Scientist: The target is an ASCH domain-containing protein from the TACK group.

Target sequence: MQKKLKFKGKYKEALISGRKKTTLRLSTELKPGDIVILEAGEEELGEAVIERVLDIRIEELTDKHAAEDGFSSKAELLRELKSIYGSSVLREGTRLKLIKFELRKGEVGEK

Starting nanobody, numbered sequentially: EVQLVESGGGVVQPGGSLRLSCVASRIAVRLSSLAWYRQTPGNQRDWLATILTSGSTVYADSVKGRFTVSRDNAKNTVYLQMNSLRPEDTALYYCRDVKHDYWGQGTLVTVSS

Backbone model:
């Protein structure tokens, strides 16, 4: 069964355009070279190859990480993480998985 | 069962080129996603490149611009063209059927200065 990497529907345009090329998760079993279906809301966007999976602490996040995650600033990224995971995610030392991927739009469901 | 056989490894000077082959059996490469990895002793296998069923390719940053993956459906073979080789490219190179998680036995590439 093909693994899926799921996102809120509001990220669809950022994922398709390539502005969002990372996601931050509390945990993952994904490894570099894995192939997943990206899904935003209920819509499959296509196949993506997982390029990197890195451990990162919350205090190590930068504006560059935020930009690659589809946000205009670190502050915006941190607000979204708090919204998703609760304020405890913002404690110093909190470990996240930074997952970088390359979406190949339109490559799912082709016959 | 799926079998993948890599070949084309050898000794090459820095700056040189080498083409690796991965011949598949019991699967059709045109219907499969195949990937290349490499491994040095004591380390995990590093992902290098993938060719998707559609023919689209994705590369790791460390090899982008130097390595090219392609396939020949008639020969049921996937290739890794390696250019501008460096001593740090010395490794055992594997191909993988990503969906079924089958691996070949590997082919050794040595880049010696």

Colleague: All structures and effects here are predicted by models, and none has been checked experimentally.

Scientist: What does S to R at position 32 do? This CDR1 serine has no stable contact with the target.

Colleague: Predicted affinity is higher, so this becomes the reference. The arginine finds no lasting partner either, so any benefit may be indirect. The binder's K99 gains packing on target I35 and a salt bridge to target E47, while its Y37 loses a hydrogen bond to the backbone of target P32.

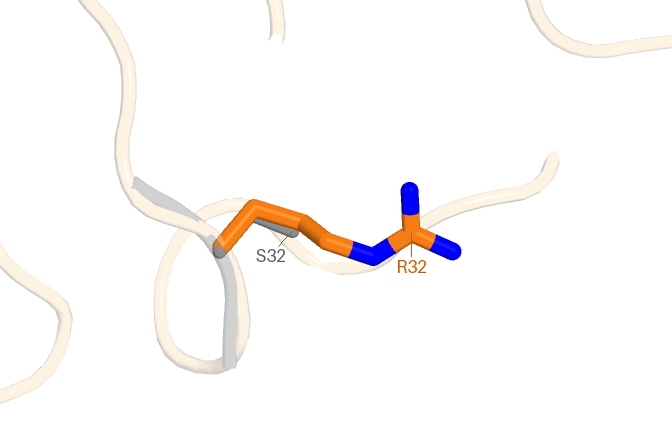
S to R at position 32, with no target residue near enough to draw; close-ups show old side chains in gray, new ones in orange and target residues in blue. Only one of the repeated predictions is pictured each time, with dashes for its possible hydrogen bonds; only those that persist from model to model count as bonds in the text.

Scientist: What about Y to F at position 59 with K to R at position 99? The tyrosine grazes target E51, and the lysine has those contacts with I35 and E47.

Colleague: The pair lowers predicted affinity. F59 still grazes E51, and R99 forms salt bridges with target E47 and E110 but leaves I35. Losing that packing may matter, though the two effects cannot be separated.

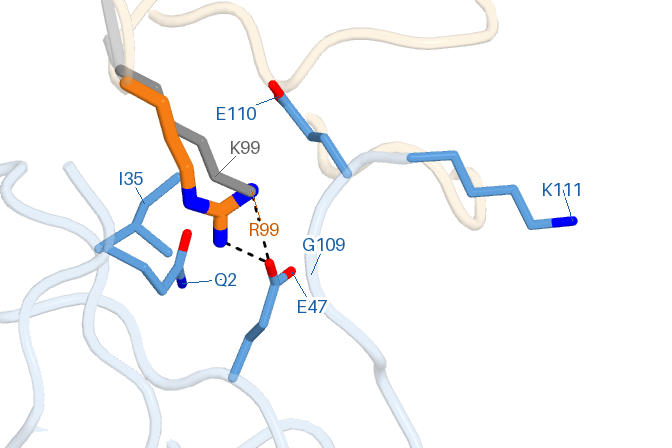
K to R at position 99, with target residues including I35, E47 and E110.

Scientist: And S to K at position 56, in CDR2? The serine brushes target R104 and E107.

Colleague: Predicted affinity is lower. The lysine packs on R104 and hydrogen-bonds to the backbone of target K105, but binder T50 loses target V49. A long, positive side chain may sit poorly among these basic residues.

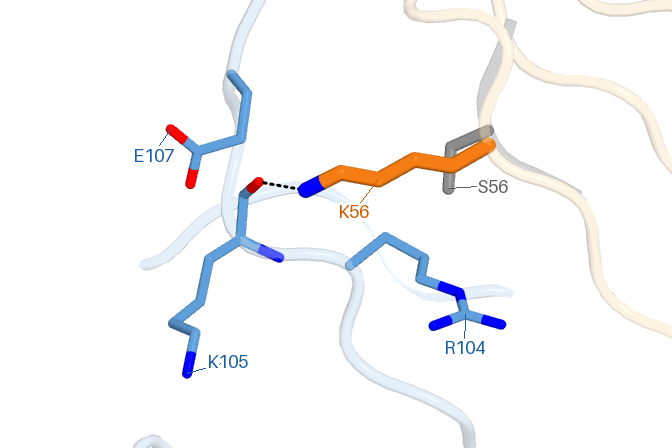
S to K at position 56, with target R104, K105 and E107.

Scientist: Next is T to V at position 53, where the threonine makes no consistent contact.

Colleague: This variant has higher predicted affinity and is the new reference. Valine packs on target E110. Exchanging a hydroxyl for a methyl keeps the shape and probably suits the nonpolar part of that glutamate.

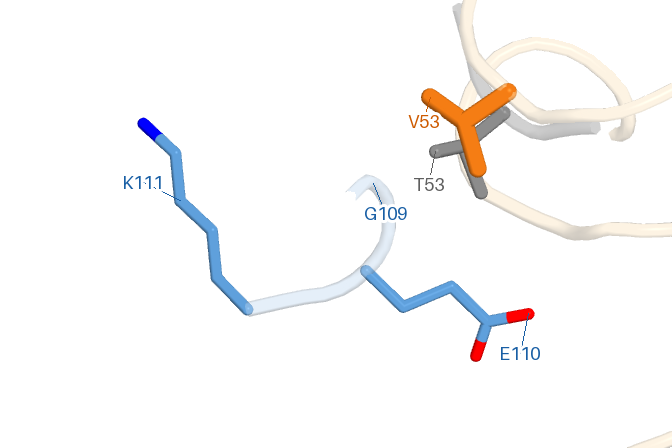
T to V at position 53, with target G109, E110 and K111.

Scientist: How does V to Y at position 98 fare? This CDR3 valine rests against target I35.

Colleague: Predicted affinity is much lower. Tyrosine packs on target D34 and I35 and hydrogen-bonds to the I35 backbone. However, binder T50 loses V49, L52 loses I35, and S33 loses its backbone hydrogen bond to target E110. The large ring probably displaces its neighbors.

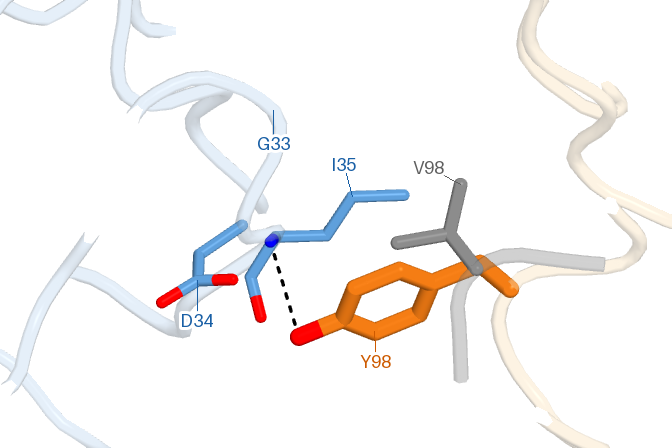
V to Y at position 98, with target G33, D34 and I35.

Scientist: Suppose we combine V to I at position 53 with R to K at position 96. The valine lies against target E110, and the arginine lightly touches target G33 and D34.

Colleague: Together they give far lower predicted affinity. The complex cannot be modelled with confidence, so there are no reliable contacts to show which replacement is responsible.

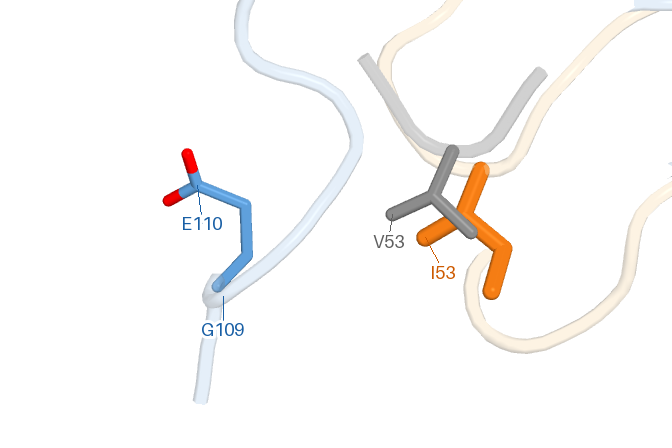
V to I at position 53, with target G109 and E110.

Scientist: What if we go back, with R to S at position 32? In the current reference, the arginine packs on target E110.

Colleague: Predicted affinity ends up lower. Serine has no stable partner, and binder S33 and V53 also lose E110, although V58 gains target R104. The arginine seems to help hold this acidic target loop in place.

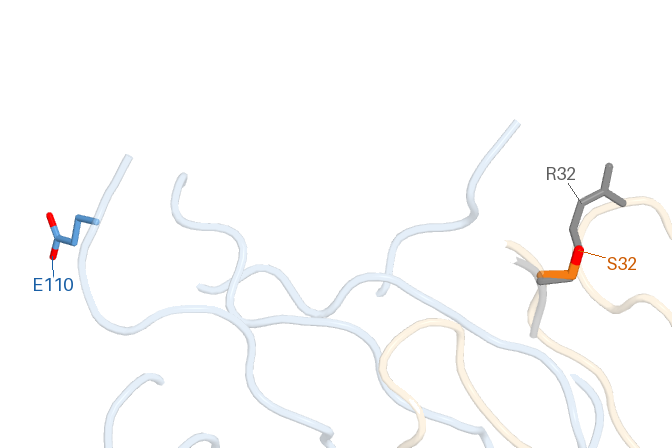
R to S at position 32, with target E110.

Scientist: And R to S at position 32 together with V to H at position 53? Both old residues contact target E110.

Colleague: Again, lower predicted affinity. Histidine hydrogen-bonds to target E47, but binder S32 has no steady contact, S33 loses E110 and K99 loses I35. The serine alone is already unfavorable, so we can only say that histidine does not rescue it.

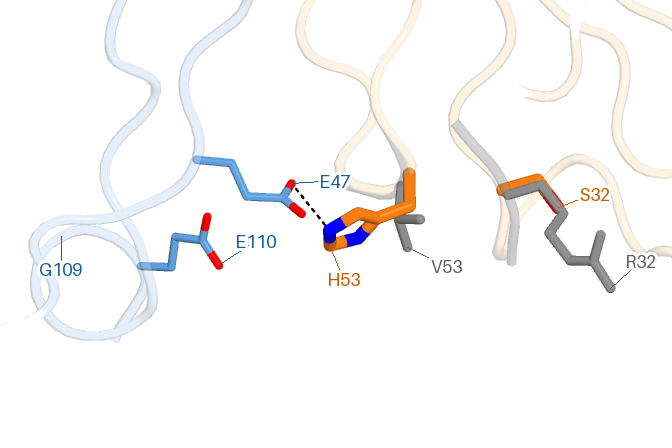
V to H at position 53 and R to S at position 32, with target E47, G109 and E110.

Scientist: Consider L to F at position 34 with T to I at position 57. The leucine has no regular target contact, and the threonine's backbone hydrogen-bonds to target R104.

Colleague: Predicted affinity is higher, and both replacements enter the reference. F34 stays off the target and I57 keeps the backbone bond, while binder T50 gains packing on I35 and V58 on R104. Either replacement, or both, may help seat CDR2.

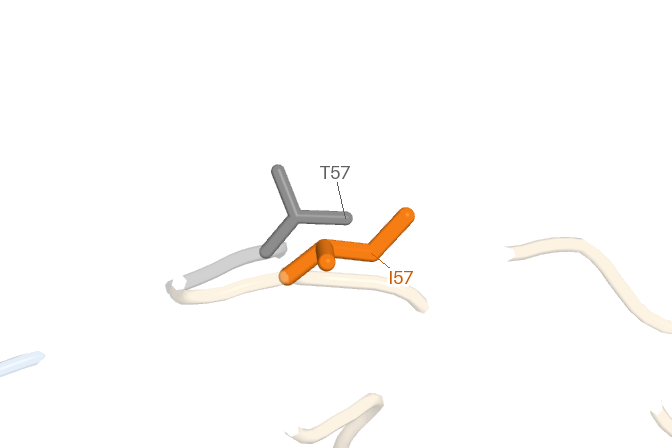
T to I at position 57, with no target residue close enough to draw.

Scientist: What about S to R at position 56? The serine now sits against target R104.

Colleague: That leaves predicted affinity far lower, even though arginine packs on target E107 and forms a salt bridge with it. The R104 contact disappears. As with lysine, length and positive charge seem unwelcome here.

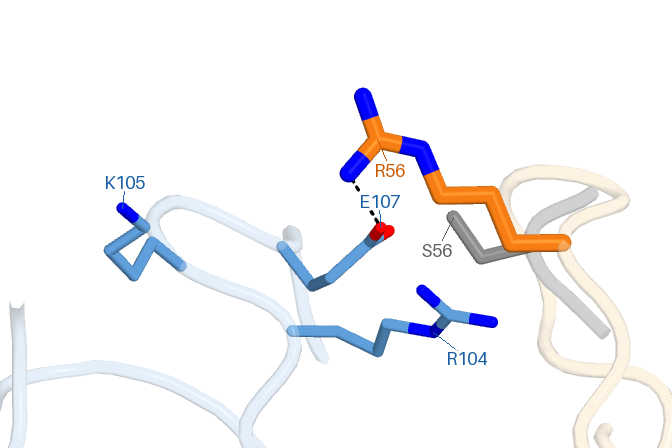
S to R at position 56, with target R104, K105 and E107.

Scientist: Does L to E at position 31 matter? The leucine only skims target E110.

Colleague: Predicted affinity is about the same, so the reference stands. Glutamate also just skims E110, and binder S56 gains a hydrogen bond to R104. Position 31 is probably too peripheral for its charge to count.

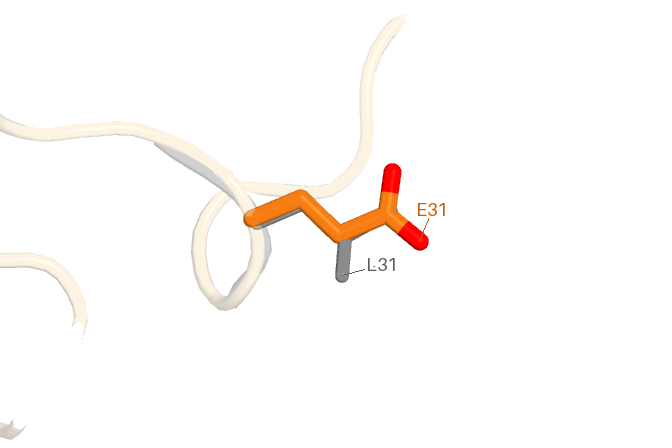
L to E at position 31, with no target residue within drawing range.

Scientist: And V to L at position 58? This valine packs against target V49, E51, E102 and R104.

Colleague: Predicted affinity is much lower, and no reliable binding arrangement emerges. Leucine is also hydrophobic, but it is longer and branches farther out, so it may not fit this spot.

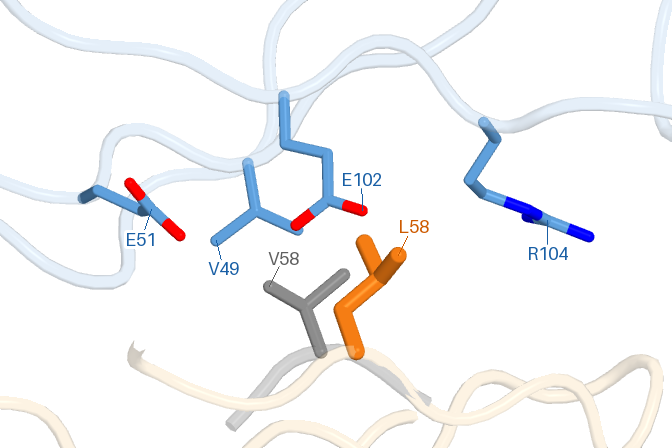
V to L at position 58, with target V49, E51, E102 and R104.

Scientist: What happens with S to K at position 54? The serine has no persistent contact in the reference.

Colleague: There is little change in predicted affinity, and the serine stays. Lysine packs on target E107 and binder S33 gains a hydrogen bond to E110. Such contacts with a presumably flexible tail may be worth little.

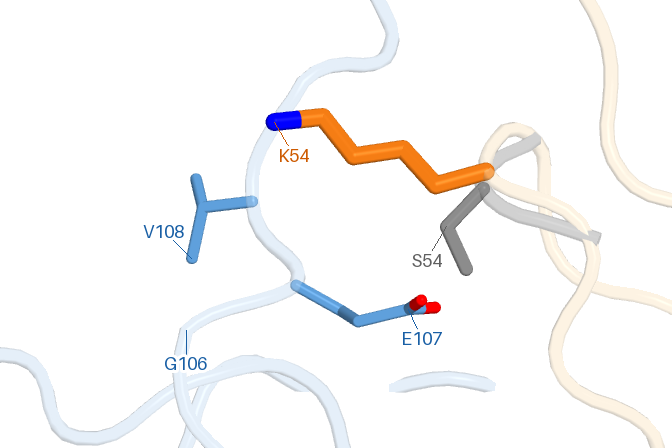
S to K at position 54, with target G106, E107 and V108.

Scientist: How about V to N at position 58, replacing the valine that lies among target V49, E51, E102 and R104?

Colleague: Far lower predicted affinity, again without a trustworthy model of the complex. Asparagine is close in size but polar. Taken with leucine, this suggests the site needs both valine's shape and its nonpolar surface.

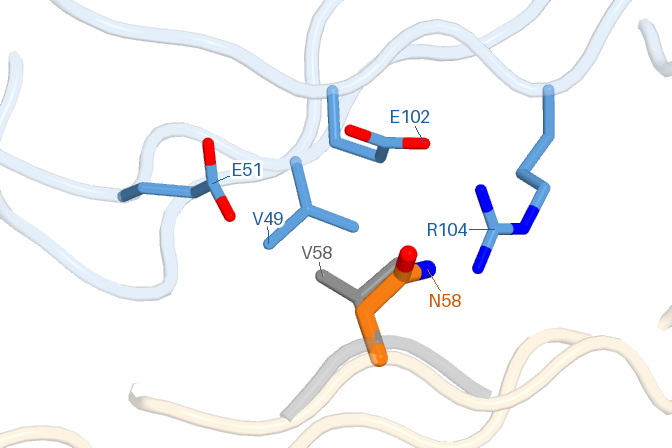
V to N at position 58, overlaid on the reference pose, with target V49, E51, E102 and R104.

Scientist: And Y to V at position 59, where the tyrosine hardly reaches target E51?

Colleague: Predicted affinity is essentially unchanged, and the reference is kept. Valine grazes E51 too. Binder D61 moves near that like charge, T50 loses I35 and V58 loses R104, apparently at little cost. The ring seems dispensable.

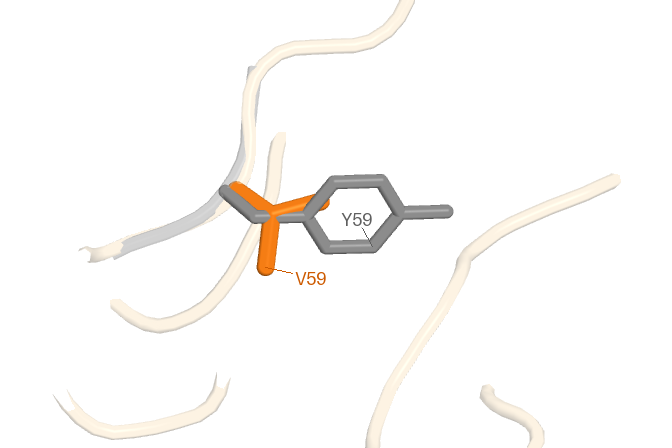
Y to V at position 59, with no target residue near enough to show.

Scientist: What does I to Y at position 57 do? The isoleucine's backbone bonds to target R104.

Colleague: Predicted affinity is lower. The backbone bond survives, and binder T50 loses I35. The previous variant tolerates that same loss, so the contacts do not explain this result.

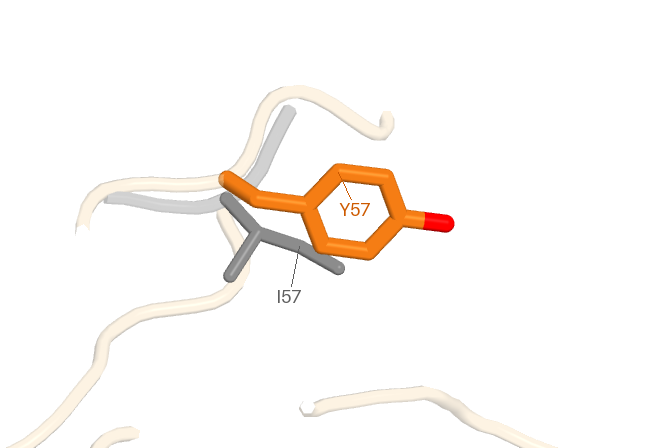
I to Y at position 57, with no target residue close enough to appear.

Scientist: Which design is best overall?

Colleague: The one with S to R at position 32, L to F at position 34, T to V at position 53 and T to I at position 57. Its predicted affinity is far higher than the starting nanobody's, and its interface is modelled confidently.

Final sequence: EVQLVESGGGVVQPGGSLRLSCVASRIAVRLRSFAWYRQTPGNQRDWLATILVSGSIVYADSVKGRFTVSRDNAKNTVYLQMNSLRPEDTALYYCRDVKHDYWGQGTLVTVSS

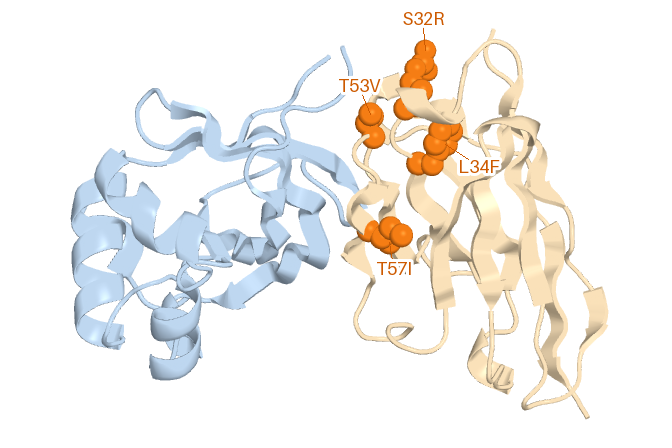
The final complex, with the target pale blue, the binder pale orange and side chains that differ from the start as orange spheres.

Scientist: So what does this target want from a binder?

Colleague: The predictions favor close nonpolar packing on its strands. Binder W47, T50 and L52 cover target V49, and T50, L52 and V98 cover I35. Compact valines suit positions 58 and 98, while the backbone at 57 bonds to target R104.

Around that core, they favor binder R32 and V53 against target E110, K99 paired with E47, and R96 with D34. F34 and I57 are supported only as a pair, and positions 31, 54 and 59 tolerate the replacements tried.

They disfavor long, positive side chains at 56, tyrosine at 57 or 98, and leucine or asparagine at 58. An added salt bridge or hydrogen bond is no guarantee of higher predicted affinity, especially when existing packing is lost.